Q: Which surface does this nanobody cover on its target, a shikimate dehydrogenase substrate binding N-terminal domain-containing protein from Bacteroidota?

The target sequence is: MPAFGLIGLTLKHSFSQTYFSQKFANLDLSDHRYELFELPAITALPALLAREPELRGLNVTIPYKEQVWPFLNEVAPSAARVGAVNVIEFAAEGRLIGHNTDYIGFRDSLRGFLPRPVPPGLRALVLGSGGASKAVEVALRELGISYWVVSRNPMGSGLTYQELTPTVLADHPLIINTTPLGTYPDTEQCPPLNYAALTPRHYLYDLIYNPSETEFMKRGQAAGAHTKNGFEMLCIQAEEAWKIWNR

The starting nanobody is: QVQLVESGGGLVQAGGSLRLSCAASGFTFRLADMGWYRQAPGKEREFVAAISRIDGSTYYADSVKGRFTISRDNAKNTVYLQMNSLKPEDTAVYYCAVGAGPDLTDEESYIYWGQGTQVTVSS

In silico complex, binder last:
């Protein structure tokens, strides 16, 4: 009975559990299951693997995306580039290989959102400097998109929100929210931008998928900007994980 | 089973040198960050040095910078701490640790610890 799952510290709700449960039903895979495995520490992972011999794949979420590395045999280039693992491949002879499909999910969903080809010299603002921004930054570098990271207390070459003048906003048509501002249940929150300076040339991408239309997106739409939420990113990362597990 | 076995501690006069070794097994050494911590009697355990799994970047506490050098040999699954110009205040039990957190200077980033080796610096 093939088993898949998610490891993390606290797992109240999981996009991936819903996604794969629906996928197994749609494919008539009644012997497949996707479970949530709360681990009090990453050092509990070997015991989980021992008591779940039918595991064929795992997703990894906060706080274990980096902590899991010593438990793996290898990391794929995707995980090495990002510095974080969200997928564990169970390979031949019990080998565990770490991957990062979050980066792939963001990259491919962004590519579908932007004009084709991507305008030369396109610049971006990445709102937030936490763990979610790492995959975004790797994807932007791969796509050749220059960017600034924006936070309340930037380190080195980042910007503050106060530095986002109308001129800076006009020069950076792509704005990506990697912060949790506006996620359910606090849906009225948004990054503190000068939204009145946005135009129809702006593209606003919110990594949040719930609600489907965040306050960040609503204010962008009022200025005529293009908007996208994180739902497609999550679907692509899950499909890439499925492809890895079925190699 | 994860094992970290420190060695190379001992008694040394001020101004002297020691080289600590930490032999590791039971995990994928090259995919781990490695660190050294120390604890003097009656004091909190404190960060000494760390070396990154990714690019071999090194980090040091201000109190040891320029005197101590951390290094690793992935072929031997061993991390080293070269301690030069030793002072009496370096007297402590030195612990090797496996790290995987985002901040290698934060003790909470370390998930396995060795038993420690005593370093005593006499004046």
């Amino acid at each position: 009975m093939p088993a898949f799952g998610l490891i993390g510290l606290t797992l109240k709700h999981s996009f991936s559990q819903t996604y794969f449960s629906q996928k197994f039903a749609n494919l008539d895979l009644s012997d497949h299951r996707y479970e949530l495995f709360e681990l009090p520490a990453i050092t509990a992972l070997p015991a989980l693997l021992a008591r779940e011999p039918e595991l064929r794949g795992l997703n990894v979420t906060i706080p274990y995306k980096e902590q899991v590395w010593p438990f793996l045999n290898e990391v794929a280039p995707s995980a090495a580039r990002v510095g974080a693992v969200n997928v564990i491949e169970f390979a031949a002879e019990g080998r565990l290989i770490g991957h990062n499909t979050d980066y792939i999910g963001f990259r491919d969903s962004l590519r579908g959102f932007l004009p084709r080809p991507v305008p030369p010299g396109l610049r971006a603002l990445v709102l937030g400097s936490g763990g979610a921004s790492k995959a975004v930054e790797v994807a932007l570098r791969e796509l050749g998109i220059s960017y600034w990271v924006v936070s309340r207390n930037p380190m080195g070459s980042g910007l503050t929100y106060q530095e986002l003048t109308p001129t800076v906003l006009a020069d950076h048509p792509l704005i990506i929210n990697t912060t949790p501002l506006g996620t359910y249940p606090d849906t009225e929150q948004c990054p503190p931008l000068n939204y009145a300076a946005l135009t129809p040339r702006h593209y606003l991408y919110d990594l949040i998928y719930n609600p489907s239309e965040t306050e960040f997106m609503k204010r962008g739409q009022a200025a005529g900007a293009h908007t996208k939420n994180g739902f497609e990113m999550l679907c692509i990362q899950a499909e890439e994980a499925w492809k890895i597990w079925n190699r | 089973q994860v094992q970290l076995v420190e060695s190379g501690g001992g008694l040394v006069q001020a101004g002297g040198s020691l080289r600590l070794s930490c032999a590791a097994s039971g995990f994928t050494f090259r995919l781990a960050d490695m660190g050294w911590y120390r604890q003097a009697p009656g004091k909190e355990r404190e960060f000494v040095a760390a070396i990154s799994r990714i690019d071999g970047s090194t980090y040091y506490a201000d109190s040891v910078k320029g005197r101590f050098t951390i290094s690793r040999d992935n072929a031997k699954n061993t991390v080293y701490l070269q301690m030069n110009s030793l002072k009496p205040e370096d007297t402590a039990v030195y612990y090797c640790a496996v790290g995987a957190g985002p901040d290698l200077t934060d003790e909470e980033s370390y998930i396995y610890w060795g038993q420690g080796t005593q370093v005593t610096v006499s004046s």

A: It covers a patch of helix and loop running from Glu66 to Val75, plus nearby Ile42 and Thr43. The binder's CDR1 loop lies over target Pro70 and its neighbours, CDR2 reaches Trp69, and CDR3 extends across Gln67, Phe71, Ile42 and Thr43. Numbering is sequential along each chain, with no antibody scheme. All structures and binding effects here are computed, not measured.

Q: What happens with T28M and L31V, both in CDR1?

A: The mutant ranks far worse than the start. Binder Thr28 originally hydrogen-bonds to the backbone of target Pro70 and Leu72, while Leu31 rests against target Trp69, Leu72, Glu74 and Val75. Losing a hydroxyl and shortening the leucine could each matter, but the mutant cannot be placed reliably on the target.

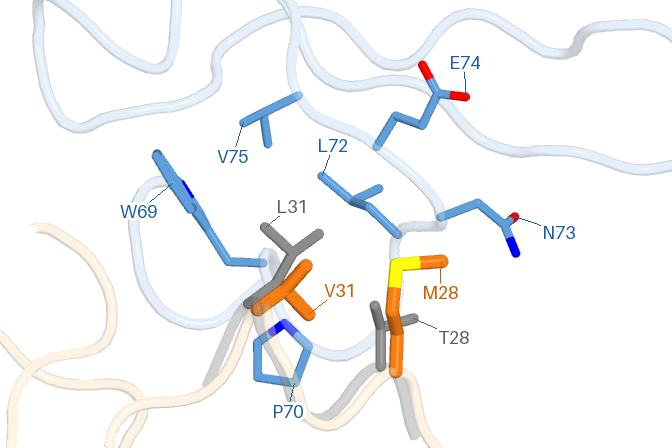
T28M and L31V are overlaid on the earlier pose, with old side chains gray, new ones orange and target residues, including Trp69, Pro70 and Leu72, blue. In every panel, a dashed line is a polar contact in that particular model; the text follows the consensus of the predictions, so the two can differ.

Q: How about T28W with A32Q?

A: That is a large predicted loss, with no dependable pose. Binder Thr28 and Ala32 both sit against target Pro70, so larger side chains may not fit, though neither swap is tested separately.

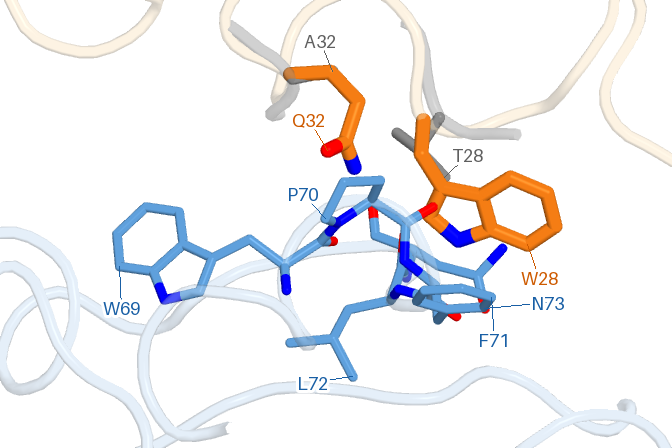
T28W and A32Q are superimposed on the earlier pose beside target Pro70, Phe71 and Leu72.

Q: And T28V alone?

A: It is expected to hurt badly, and its placement is uncertain. Valine is nearly threonine's shape, with a methyl replacing the hydroxyl. That suggests the hydroxyl matters, probably through the hydrogen bond to the backbone of target Leu72.

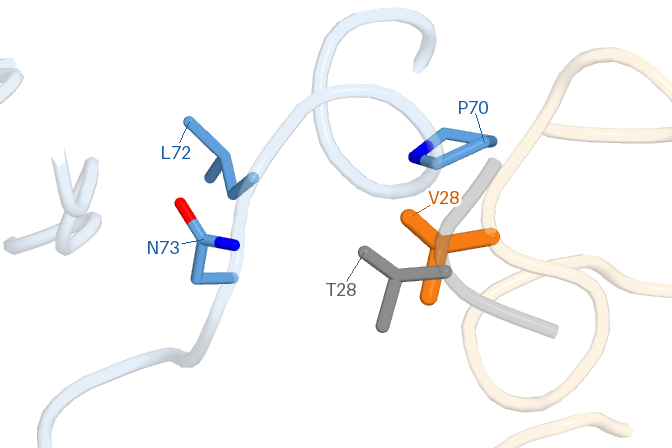
T28V is shown with target Pro70, Leu72 and Asn73.

Q: What does L31V do together with R53V in CDR2?

A: The pair is far inferior by the score. Binder Leu31 and Arg53 both lean on target Trp69, and short valines may fail to reach its broad ring. With no trustworthy pose, that remains an inference.

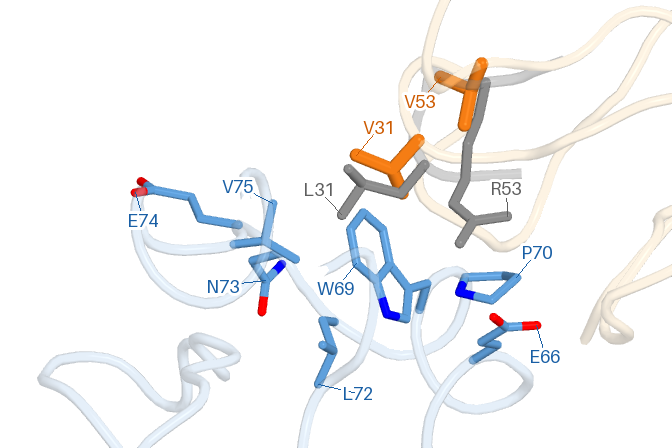
L31V and R53V are laid onto the earlier pose near target Trp69, Leu72 and Val75.

Q: What about G101H in CDR3?

A: It ranks about level, so the start remains the current lead. Histidine only grazes target Glu66, as glycine does, and seems to add nothing useful.

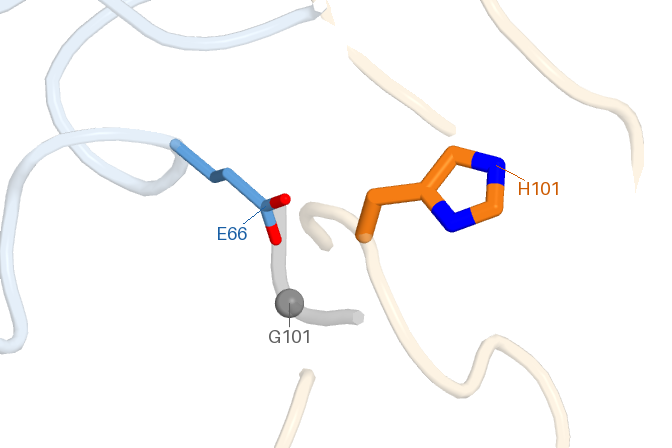
G101H appears beside target Glu66.

Q: And P102K, next door?

A: This is a predicted gain and becomes the current lead. Proline hardly reaches target Glu66, whereas lysine lies against it. A long, positive side chain plausibly suits that acidic neighbour, although removing proline may also relax the loop.

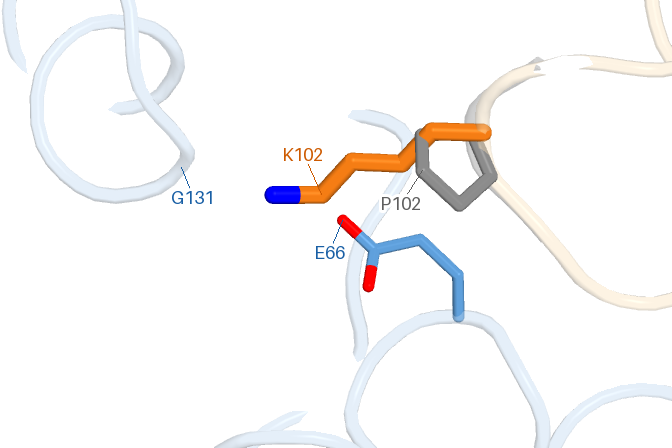
P102K is drawn with target Glu66 and Gly131.

Q: How do L31S and A100K fare on that background?

A: They rank far worse, and no reliable pose emerges. Serine gives up the hydrophobic bulk of binder Leu31. Binder Ala100 fits against target Gln67 and Pro70, with a backbone hydrogen bond to Gln67, and lysine may crowd that spot. Either swap could be responsible.

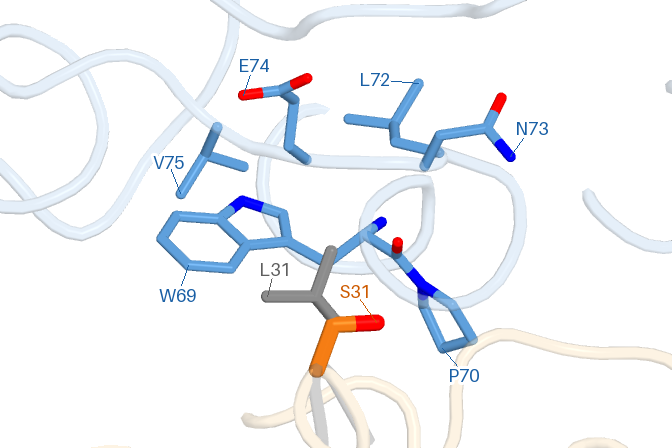
L31S is overlaid on the earlier pose among target Trp69, Leu72, Glu74 and Val75.

Q: What comes of R53G with I111L?

A: A large predicted loss. Glycine gives up the contact that binder Arg53 makes with target Trp69, while leucine in CDR3 still meets target Ile42 and Phe71, as isoleucine does. The missing arginine is a plausible cause, but the pair does not isolate it.

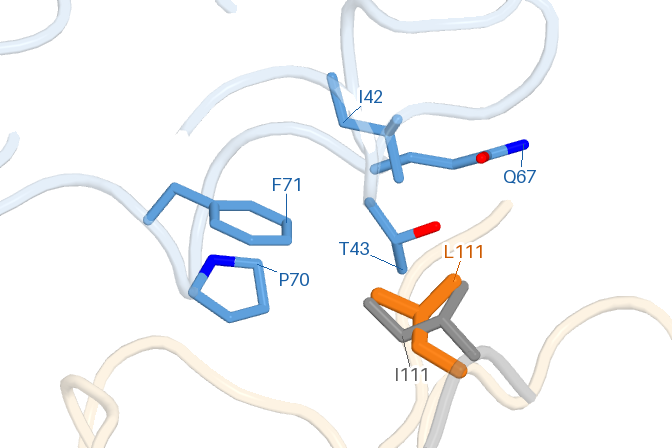
I111L is shown near target Ile42, Gln67 and Phe71.

Q: What about T28S and A32Y?

A: Together they are expected to hurt greatly, and the binder's position becomes unclear. Serine retains the hydroxyl of Thr28 but loses its methyl, while tyrosine puts a large ring where Ala32 meets target Pro70. Crowding is possible, and serine's own effect is unknown.

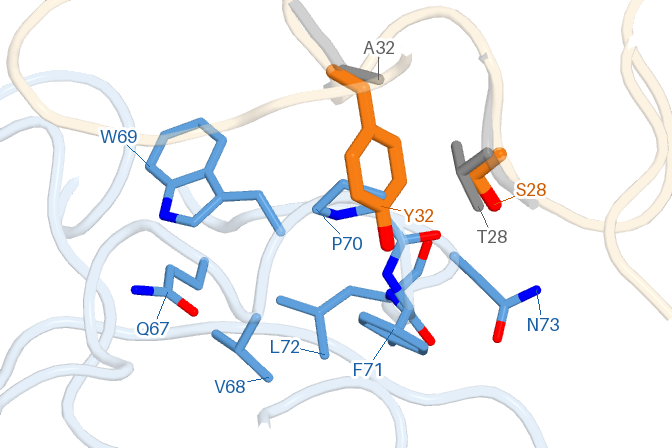
T28S and A32Y are set on the earlier pose near target Trp69, Pro70 and Leu72.

Q: And R30H in CDR1 with I54S in CDR2?

A: This mutant is superior by the score, and both swaps carry forward. Binder Arg30 hydrogen-bonds to the backbone of target Asn73, which histidine only brushes. Position 54 has no lasting target contact as either isoleucine or serine. The contacts do not explain the gain.

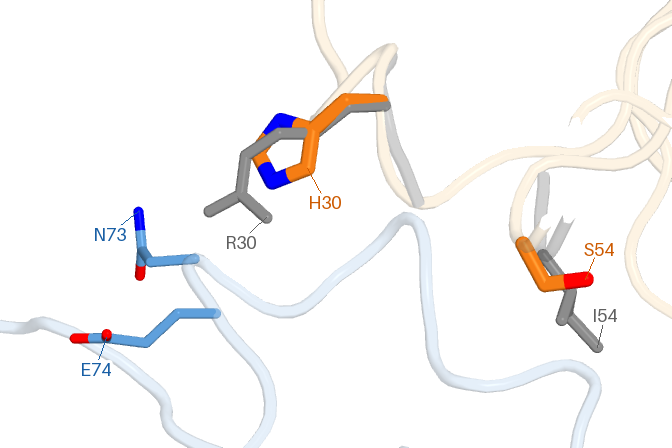
R30H and I54S appear with target Asn73 and Glu74.

Q: What does Y112E do in CDR3?

A: It ranks better and joins the current lead. Tyrosine rests on target Thr43 and Phe71, whereas glutamate only skims Thr43. However, the binder's framework Val2 now meets Phe71, and its Ile111 adds contact with target Gln67. Removing the ring may let these neighbours settle closer.

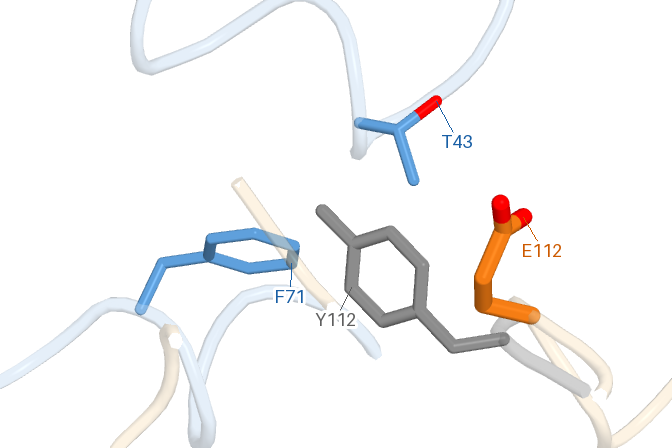
Y112E is drawn beside target Thr43 and Phe71.

Q: How about F27V with K102S?

A: The pair is expected to help, and both are kept. Valine in CDR1 preserves phenylalanine's contact with target Pro70. Binder Lys102 by now forms a salt bridge with target Glu66, while serine only lightly touches Glu66 and Lys134. Binder Ala100 also stops packing against target Gln67. These thinner contacts do not account for the gain, and neither swap can take sole credit.

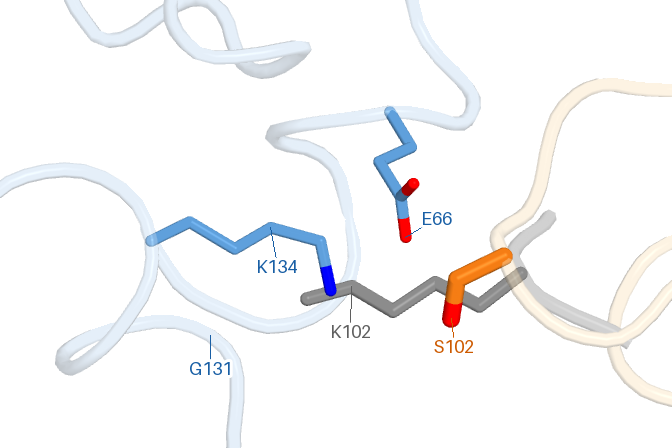
K102S is shown with target Glu66, Gly131 and Lys134.

Q: What if V27F restores the phenylalanine, alongside D33N?

A: The result is inferior by the score. Binder position 27 lies against target Pro70 either way, position 33 has no consistent target contact in either form, and Ala100 regains its packing on target Gln67. The larger ring or the lost negative charge could matter, but the contacts do not settle it.

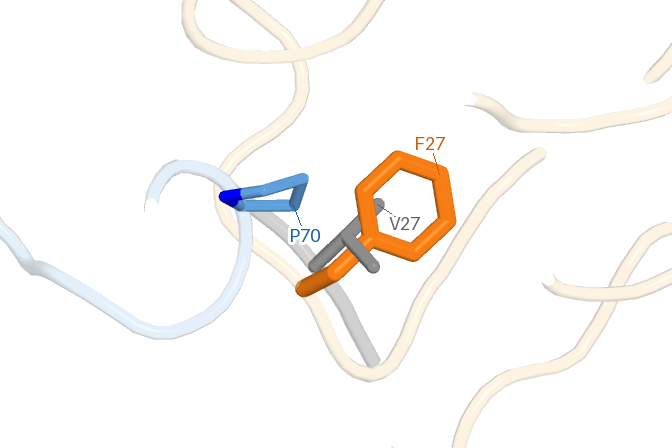
V27F appears next to target Pro70.

Q: And G101R?

A: It is a predicted loss. Glycine just brushes target Glu66, while arginine lies against target Gln67, as binder Ala100 again does. Added contact is evidently no guarantee of a gain. Since histidine is tolerated here in an earlier background, the cost may come from arginine's charge or length, or from the changed surroundings.

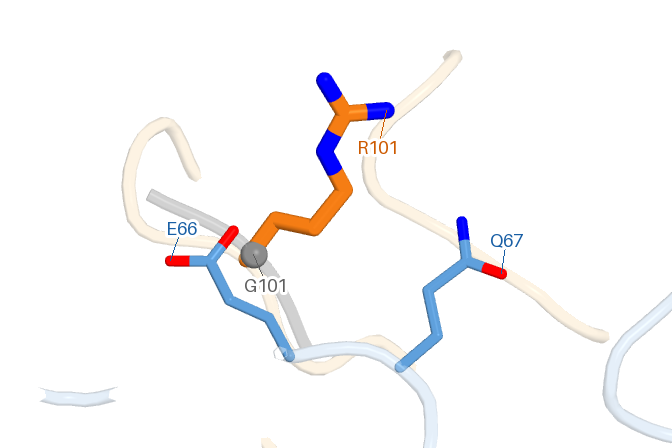
G101R is drawn with target Glu66 and Gln67.

Q: What happens with L31D and R53G?

A: They rank far worse, leaving no convincing pose. Aspartate puts a negative charge where leucine covers a largely hydrophobic patch beside acidic target Glu74, and glycine removes the arginine that leans on target Trp69. Both plausibly undermine the packing around that ring.

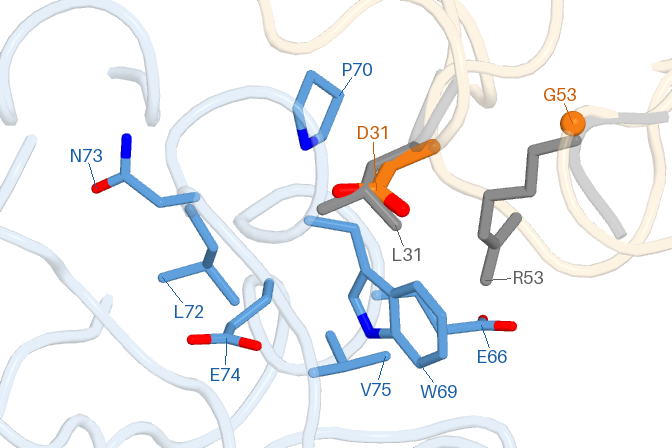
L31D and R53G are superimposed on the earlier pose near target Trp69, Glu74 and Val75.

Q: What about G99S in CDR3?

A: This swap is expected to hurt a great deal. Glycine's faint contact with target Pro70 disappears, and serine finds no stable partner on the target, although binder Ala100 regains Gln67. Such small shifts hardly explain the loss. The loop may need glycine's tiny size or backbone freedom.

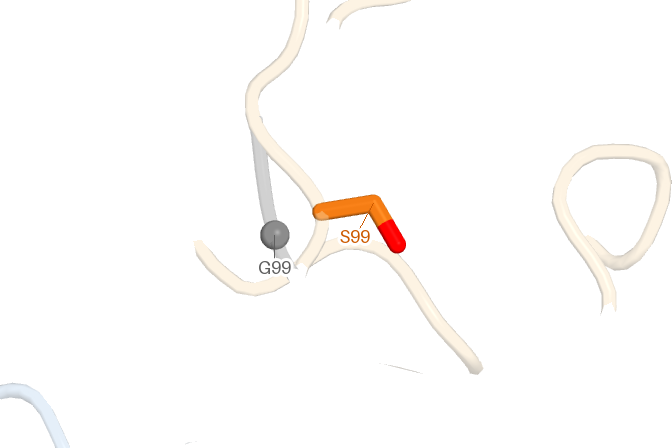
G99S is shown with no target residue close enough to draw.

Q: And L31M with A100K?

A: By the score, that mutant is far inferior. Methionine keeps leucine's contacts with target Trp69, Glu74 and Val75 but loses Leu72. Lysine lies against target Gln67 instead of alanine's partner Pro70, which binder Val98 now touches. Both positions may fit less well, and their effects cannot be separated.

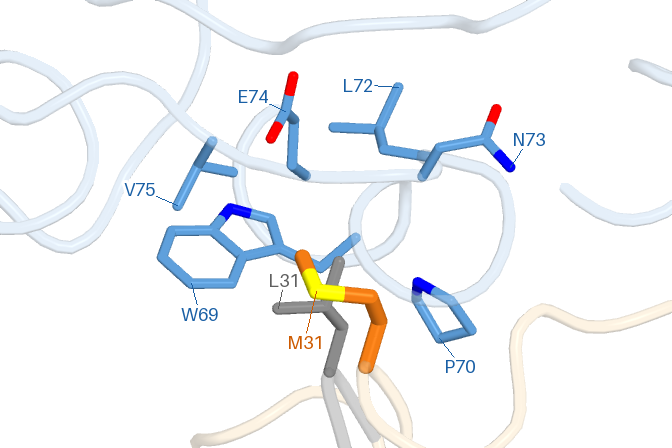
L31M is shown among target Trp69, Leu72, Glu74 and Val75.

Q: Which design comes out best overall?

A: The one carrying F27V, R30H, I54S, P102S (by way of lysine) and Y112E. It ranks far better than the start, and its interface is predicted with confidence.

Its sequence is: QVQLVESGGGLVQAGGSLRLSCAASGVTFHLADMGWYRQAPGKEREFVAAISRSDGSTYYADSVKGRFTISRDNAKNTVYLQMNSLKPEDTAVYYCAVGAGSDLTDEESYIEWGQGTQVTVSS

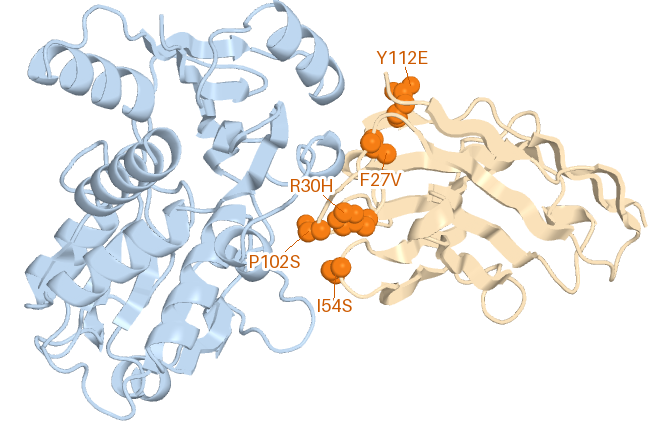
The whole final complex has the target in pale blue, the binder in pale orange and the side chains that differ from the start as orange spheres.

Q: So what does this target want from a binder?

A: The predictions favor a close fit around target Trp69, Pro70 and Phe71. Binder Thr28 supplies hydrogen bonds to the target backbone, Leu31 covers the patch between Trp69 and Val75, and long Arg53 also reaches Trp69. Compact Val27, Ala32 and Ala100 surround Pro70, while hydrophobic Val2 and Ile111 cover Phe71. At the rim, binder positions 30, 102 and 112 accept different polar side chains, even with less contact.

Single swaps argue most directly for keeping binder Thr28 and Gly99 and avoiding arginine at 101. Paired swaps suggest, less certainly, avoiding smaller or polar residues at 31, short ones at 53, and bulk at 32 or 100.